# A minibinder along a strand of a jacalin-like lectin domain

The target was a jacalin-like lectin domain from the plant tribe Camelineae. The site ran along its strand from alanine to tryptophan in the latter half of the chain's first stretch of loops and strands, offering backbone hydrogen bonds, aromatic side chains and arginines.

Target sequence: MAFRMSRDHADFVAHGGTEWDDGAFVNVKKIKIFHDWAGITLVQFDYIDGTGAIVSGLDHGRVPVEGARAEFWLRDDEYITIVTAFGGYCVRKIEFITNKRTFDFGVEAADPEYFARREAREALTYELPATYGDMGRPIVGFHGKSGIHYLHELGVYFR

Starting binder: MEELKREVVNGIEITLFRATTPRDLAIANYFVQQRDADEPDGLIIEGLFKTGRAARAAYDAATA

The predicted pose of the binder on its target:
Amino acid sequence: MAFRMSRDHADFVAHGGTEWDDGAFVNVKKIKIFHDWAGITLVQFDYIDGTGAIVSGLDHGRVPVEGARAEFWLRDDEYITIVTAFGGYCVRKIEFITNKRTFDFGVEAADPEYFARREAREALTYELPATYGDMGRPIVGFHGKSGIHYLHELGVYFR
Amino acid sequence: MEELKREVVNGIEITLFRATTPRDLAIANYFVQQRDADEPDGLIIEGLFKTGRAARAAYDAATA
Repeated sequence: MAFRMSRDHADFVAHGGTEWDDGAFVNVKKIKIFHDWAGITLVQFDYIDGTGAIVSGLDHGRVPVEGARAEFWLRDDEYITIVTAFGGYCVRKIEFITNKRTFDFGVEAADPEYFARREAREALTYELPATYGDMGRPIVGFHGKSGIHYLHELGVYFR
Repeated sequence: MEELKREVVNGIEITLFRATTPRDLAIANYFVQQRDADEPDGLIIEGLFKTGRAARAAYDAATA
């Protein structure tokens, strides 16, 4: 039975956007992430279901006009144990720790021009990272909140 | 995609691509791809560019 986890509102400022929820599966198989100069613009996950079939989640967000993309494939005996989302008003970088390796992708912190351009007082508030980990339990699903341009929240399902 | 340049630097394969299919062009006109030369599966990172000039500059910086 998978357990849905999200950050408590008391720990951060609630962000705008539209909620999405891929649900939970047997495992995560592939991670696709786009970012621009300011933050994460799109996440998409492939999963393995109970029959062993690959299930592609929806694209959550938008392909940026310019930026970068990463695709990361998990091995057959590999699973995610910790996910950390870094940022403030929007998610800038996501780190995935598996039983075998660590992968992160996004915009490194400390772009003063980003904060100036983002403007809004909320954008100037830097939040502590949202970290999801529970004694090595596999992470098997994702949910979150996305705005017009950026990922605003990322949550997980534990096995 | 059409490969324009490729080099291995410190175990990282860096490739400059021009997009040629509608699917790839919907994402970017040029890609600068990086992957581990010794473990080519598992992780691919790509910069996305509108112009060849910007893509070539990024490729040149990555291979310097």

The binder's fourth strand paired with target residues Gly67 to Trp73. Each candidate mutated the working design, the best binder so far. Nothing here was measured: every structure and outcome is a prediction.

## 1. p.Leu43Phe/p.Leu48Phe

Binder Leu43, in a loop, rested on target Phe72 and Phe103. Leu48, on the pairing strand, contacted target Phe34, Gly67 and Ala68, with a backbone hydrogen bond to Gly67. Relative to the starting design, predicted binding deteriorated sharply. No reliable pose emerged; either ring may have been too bulky.

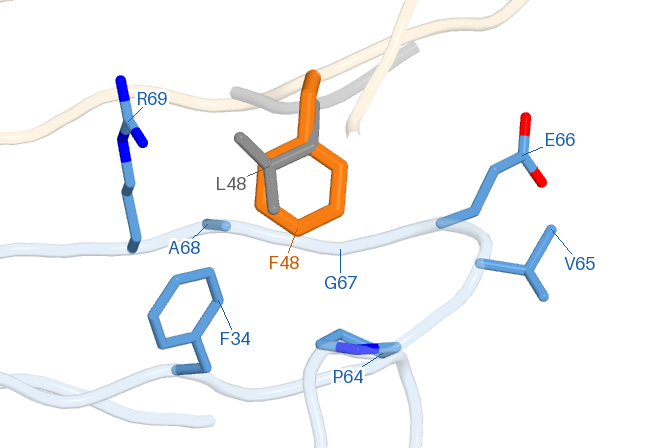
p.Leu48Phe near target Phe34, Gly67 and Ala68, with the old side chain gray, the new one orange and target residues blue. Dashes in these pictures mark polar contacts in a single prediction; the text goes by what most predictions agree on, which may be fewer bonds.

## 2. p.Gly42Val

Binder Gly42, in the loop preceding the strand, shared a backbone hydrogen bond with target Trp73. The variant's predicted grip loosened greatly, and its placement was uncertain. Branched valine may have restricted a backbone that needed glycine's freedom.

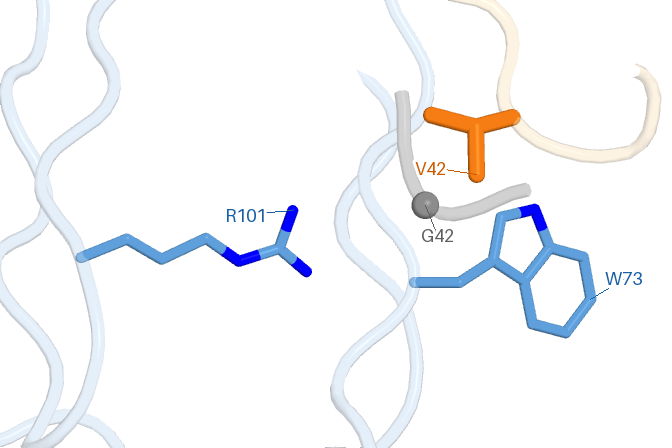
p.Gly42Val beside target Trp73 and Arg101.

## 3. p.Leu48Arg

Binder Leu48 lay against target Phe34 and Ala68. With arginine there, computed binding got much worse, without a dependable pose. A long, charged side chain presumably suited this nonpolar patch poorly.

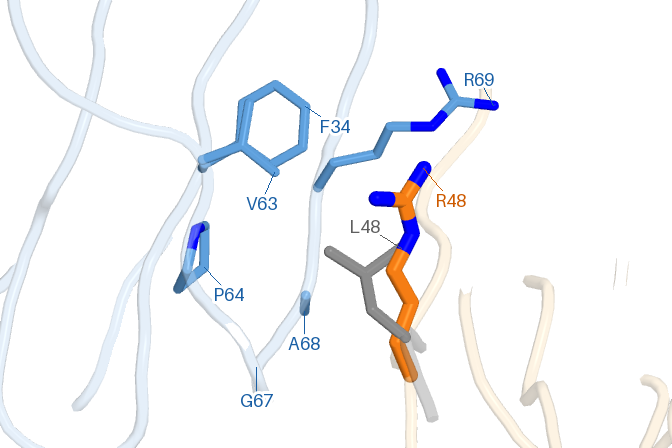
p.Leu48Arg near target Phe34, Ala68 and Arg69.

## 4. p.Leu48Gly

This mutation removed the binder side chain covering target Phe34. Predicted binding deteriorated severely, and the complex could not be modelled with confidence. Glycine probably both uncovered the patch and destabilized the strand.

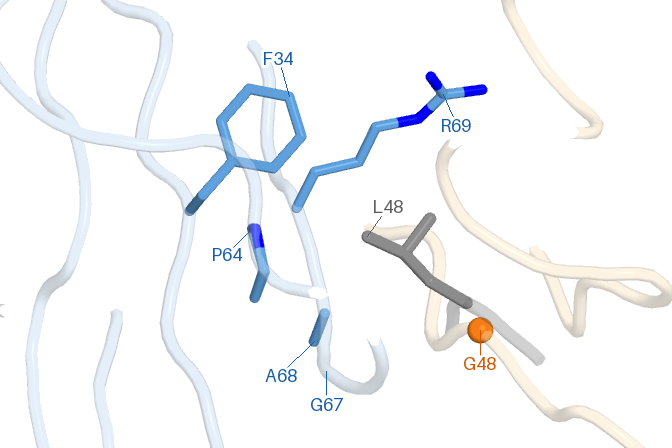
p.Leu48Gly with target Phe34, Gly67 and Ala68.

## 5. p.Ile27Trp

Ile27, on the binder's first helix, leaned on target Val63. The modelled grip loosened drastically, leaving no trustworthy pose. The indole may have been too large to fit between helix and target.

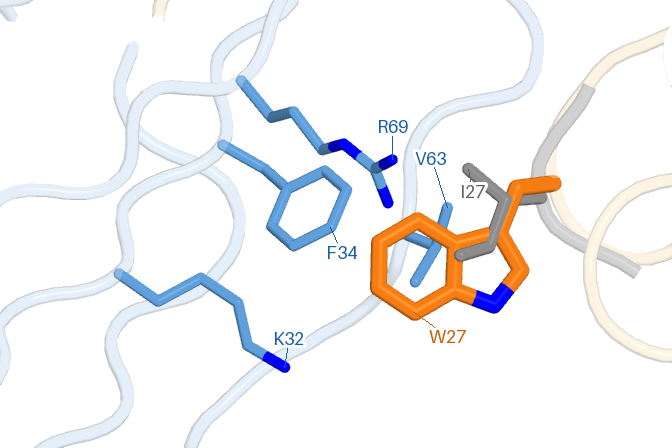
p.Ile27Trp near target Phe34 and Val63.

## 6. p.Ile45Met/p.Glu46Arg

On the binder strand, Ile45 contacted target Phe105, while Glu46 held target Arg69 through both a backbone hydrogen bond and a salt bridge. For this pair, predicted binding got far worse, with no settled placement. Arginine facing arginine would turn attraction into repulsion, although methionine may also have contributed.

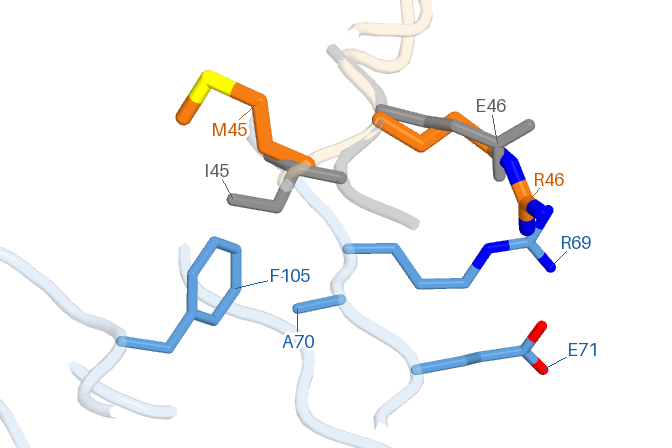
p.Ile45Met/p.Glu46Arg laid onto the earlier design's pose, with target Arg69, Glu71 and Phe105.

## 7. p.Phe31Met

Phe31, on the binder's third strand, only grazed target Arg69. Against the working design, computed binding deteriorated. Methionine made the same glancing contact, so the interface offered no clear explanation.

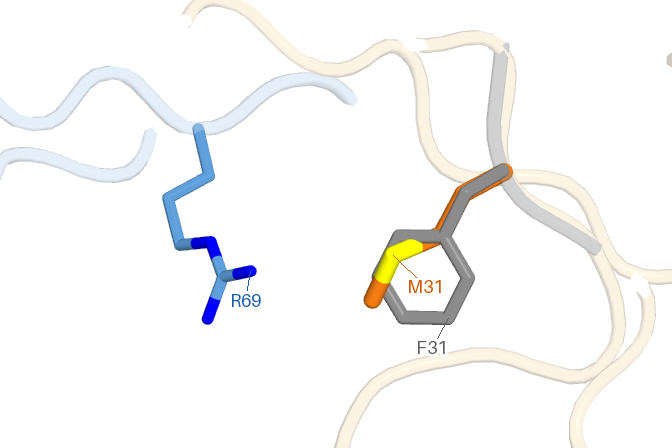
p.Phe31Met beside target Arg69.

## 8. p.Leu48Ala

Binder Leu48, which reached target Phe34, was trimmed to a methyl group. The predicted grip loosened greatly, and no convincing pose remained. Being nonpolar was apparently insufficient without leucine's reach.

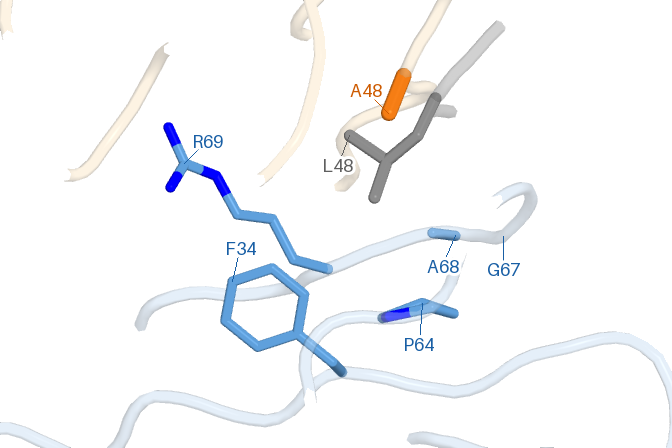
p.Leu48Ala near target Phe34 and Ala68.

## 9. p.Gly42Lys/p.Leu48Tyr

These mutations flanked the binder's strand pairing, where Gly42 bonded to target Trp73 and Leu48 to target Gly67. Modelled binding got much worse, and the docking was unreliable. Lysine near the target's arginines or tyrosine's bulk could each have been responsible.

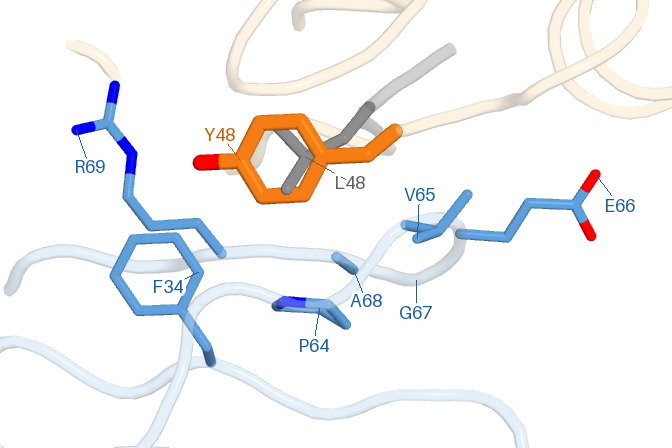
p.Leu48Tyr with target Phe34, Gly67 and Ala68.

## 10. p.Leu48Gln

Glutamine offered a polar side chain of similar size to binder Leu48, which sat on target Phe34, Gly67 and Ala68. Predicted binding deteriorated. Gln48 kept the backbone pairing and added a hydrogen bond to the backbone of target Gly67, but lost Phe34, while binder Lys50 lost target Val65. The extra bond apparently did not repay the lost hydrophobic contact.

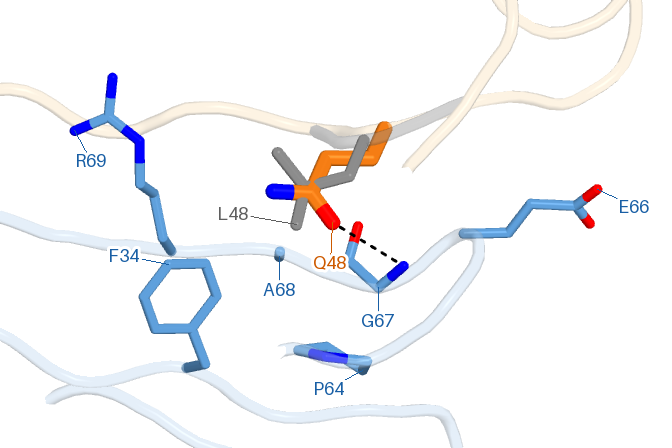
p.Leu48Gln near target Phe34, Gly67 and Ala68.

## 11. p.Phe31Leu/p.Ile45Thr

Binder Phe31 skimmed target Arg69, and Ile45 rested against target Phe105. The computed grip loosened severely, with no credible pose. Threonine kept the branching that favors strands but offered less nonpolar surface; its effect could not be separated from leucine's.

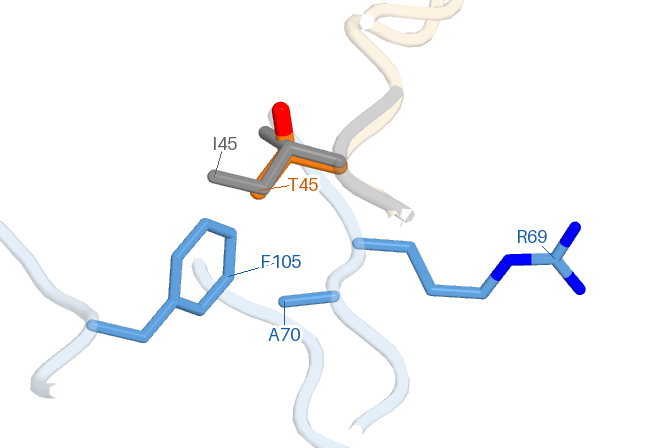
p.Ile45Thr near target Ala70 and Phe105.

## 12. p.Ile45Lys

Here binder Ile45, the partner of target Phe105, changed alone. Predicted binding got far worse, and the binder could not be placed reliably. Burying a charge against that ring would probably be costly.

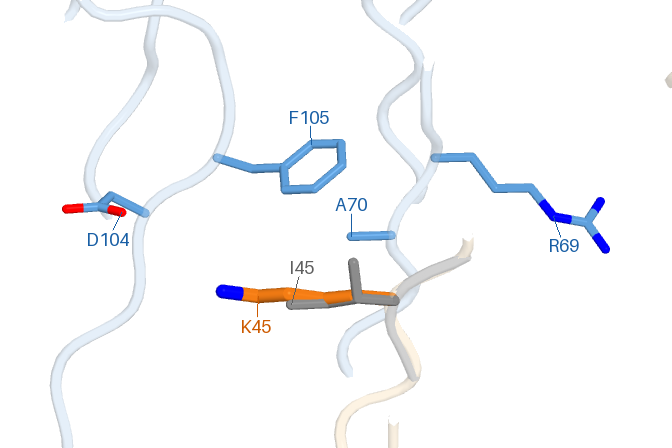
p.Ile45Lys with target Ala70, Asp104 and Phe105.

## 13. p.Leu43Pro

Binder Leu43 sat against target Phe72 and Phe103, just ahead of the pairing strand. Relative to the working design, predicted binding improved.

Pro43 kept both aromatic contacts. Binder Gly42 lost its hydrogen bond to target Trp73, but binder Asp39's predecessor, Glu39, gained a salt bridge to target Arg101. Binder Asp41 formed a salt bridge with target Arg75 and a hydrogen bond from its backbone to Arg101. Proline plausibly stiffened the loop in a shape that presented its acids to these arginines. This candidate became the working design.

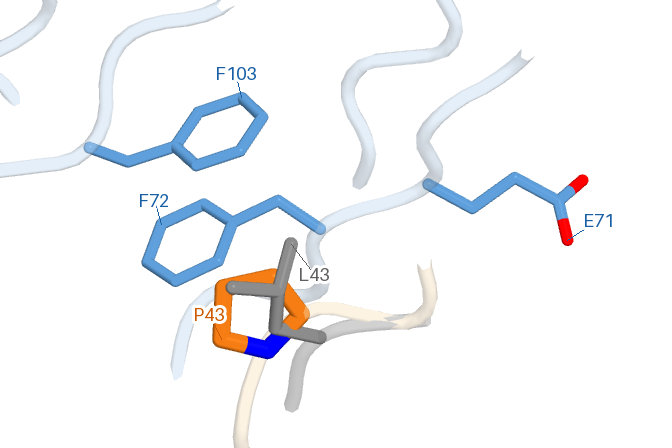
p.Leu43Pro beside target Phe72 and Phe103.

## 14. p.Ile45Glu/p.Gly47Asp

Binder Ile45 contacted target Phe105, and Gly47 passed lightly over target Gly67 and Ala68. The modelled grip loosened drastically, with no secure pose. Either acid may have been forced against a largely nonpolar surface.

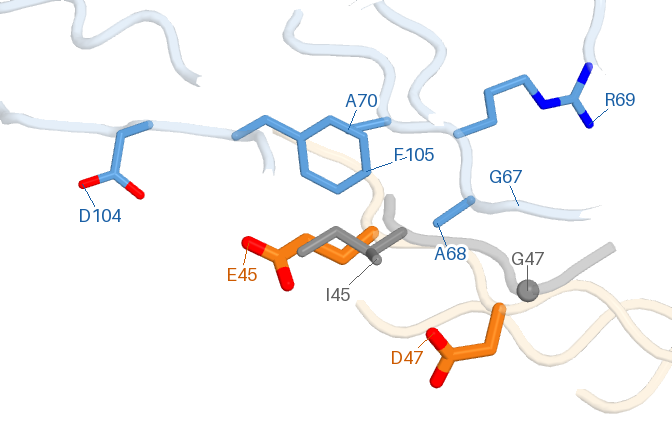
p.Ile45Glu/p.Gly47Asp near target Gly67, Ala68 and Phe105.

## 15. p.Phe31Asp

Binder Phe31 had only marginal contact with target Arg69. With aspartate, computed binding got much worse, even though Asp31 formed a salt bridge to that arginine. Together with the methionine result, this suggested that the ring supported the binder's own structure.

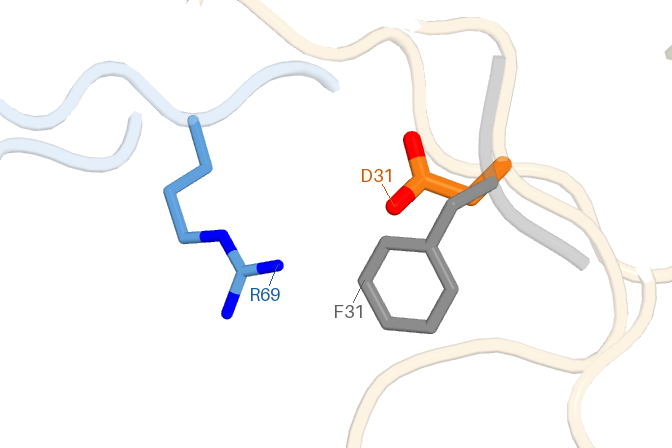
p.Phe31Asp beside target Arg69.

## 16. p.Glu39Asp/p.Glu46Asp

Binder Glu39 formed salt bridges with target Arg75 and Arg101, and Glu46 with target Arg69. With both acids shortened, predicted binding improved.

Asp39 retained only the Arg75 bridge. Asp46 kept its salt bridge and backbone bond to Arg69, despite lying near the like charge of target Glu71, and binder Ile45 gained contact with target Ala70. Shorter, less flexible acids may have let the strand seat more closely, but neither mutation could be credited alone. Both joined Pro43 in the working design.

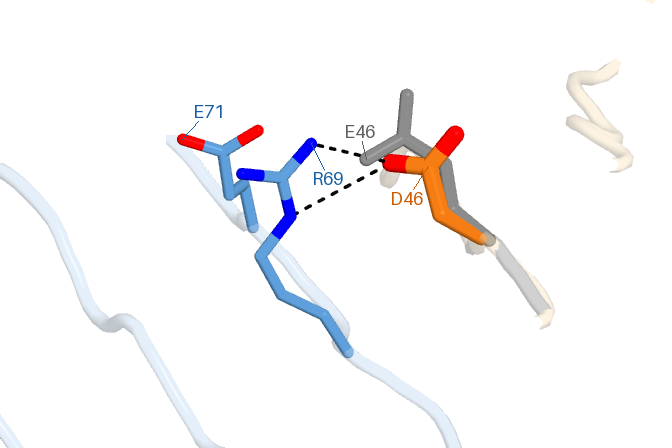
p.Glu46Asp with target Arg69 and Glu71.

## 17. p.Phe31Leu/p.Gly42His

Binder Phe31 brushed target Arg69, and Gly42 now lay at the fringe of target Arg101. The variant's predicted grip loosened. Both replacements remained peripheral, while binder Leu48 gained target Pro64 and Ile27 lost target Val63. This hinted at a small shift of the binder, attributable to either mutation.

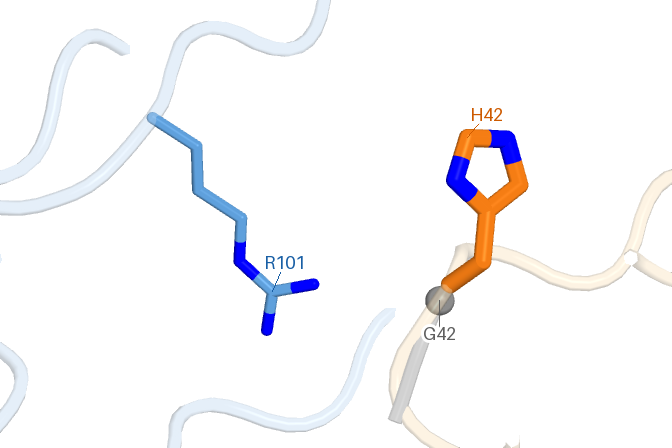
p.Gly42His beside target Arg101.

## 18. p.Ile27Tyr/p.Ile44Val

Binder Ile27 contacted target Phe34 and Val63. Ile44 paired with the backbone of target Glu71 and lay against target Trp73. For this combination, modelled binding got far worse. Tyr27 kept both contacts and added a hydrogen bond to target Lys32; Val44 kept the pairing but no longer reached Trp73. That loss or tyrosine's bulk may have outweighed the new bond.

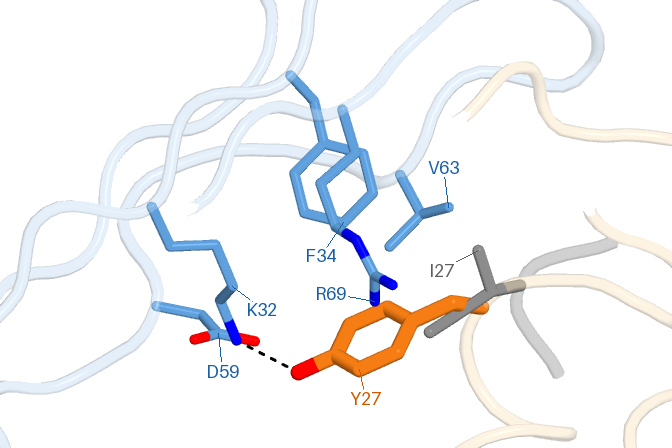
p.Ile27Tyr near target Lys32, Phe34 and Val63.

## 19. p.Ile44Arg/p.Leu48Trp

Binder Ile44 covered target Trp73, and Leu48 touched target Phe34 and Gly67 through Arg69. Predicted binding deteriorated sharply. Arg44 preserved the old contacts. Trp48 added target Pro64 and a hydrogen bond to the backbone of target Val65, but its backbone bond to Gly67 disappeared, as did binder Lys50's contact with Val65. The indole may have pried the strand end away, though arginine's share was unknown.

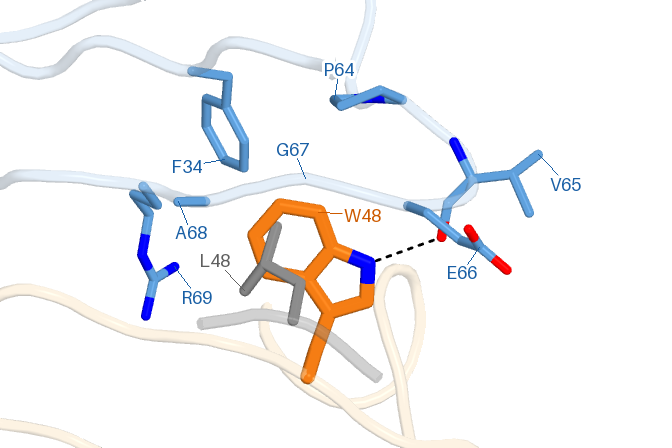
p.Leu48Trp among target Phe34, Pro64, Val65 and Gly67.

## The resulting design

The best design was candidate 16, carrying p.Glu39Asp/p.Leu43Pro/p.Glu46Asp. It was predicted to bind far better than the start, with a confidently modelled interface.

Final binder: MEELKREVVNGIEITLFRATTPRDLAIANYFVQQRDADDPDGPIIDGLFKTGRAARAAYDAATA

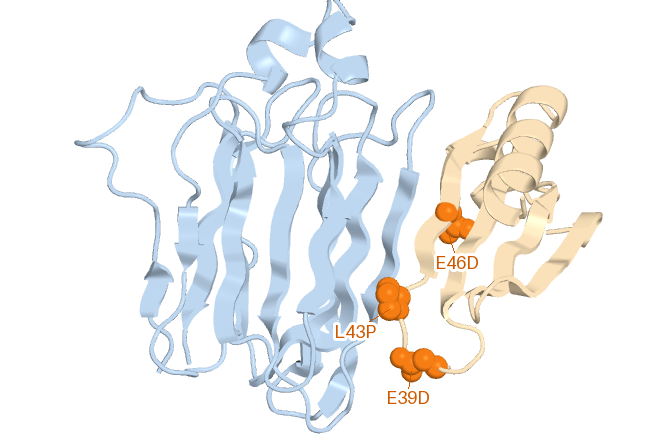
The final complex, with the target pale blue, the binder pale orange and side chains differing from the start as orange spheres.

## What this target wants

The predictions favored a binder strand paired through positions 44, 46 and 48 to the backbone of target Glu71, Arg69 and Gly67. They favored medium-sized aliphatic side chains around it: binder Leu48 on target Phe34, Ile45 on Ala70 and Phe105, Ile44 on Trp73, and the helix's Ile27 on Phe34 and Val63. Binder Lys50 extended the contact over target Val65 and Glu66.

In the binder's loop, proline at 43 was preferred against target Phe72 and Phe103. Aspartates at binder positions 39 and 41 met target Arg75, and another at 46 met target Arg69. Binder Gly42 and Phe31 were best retained despite their slight contacts.

The predictions disfavored small, polar or charged replacements at binder position 48, charge at 45 and a large ring at 27. Aromatics at 48 and charge reversal at 46 also fared badly, though only ever alongside other mutations. An added hydrogen bond or salt bridge was no gain in the models when it came with the loss of a well-fitting nonpolar side chain.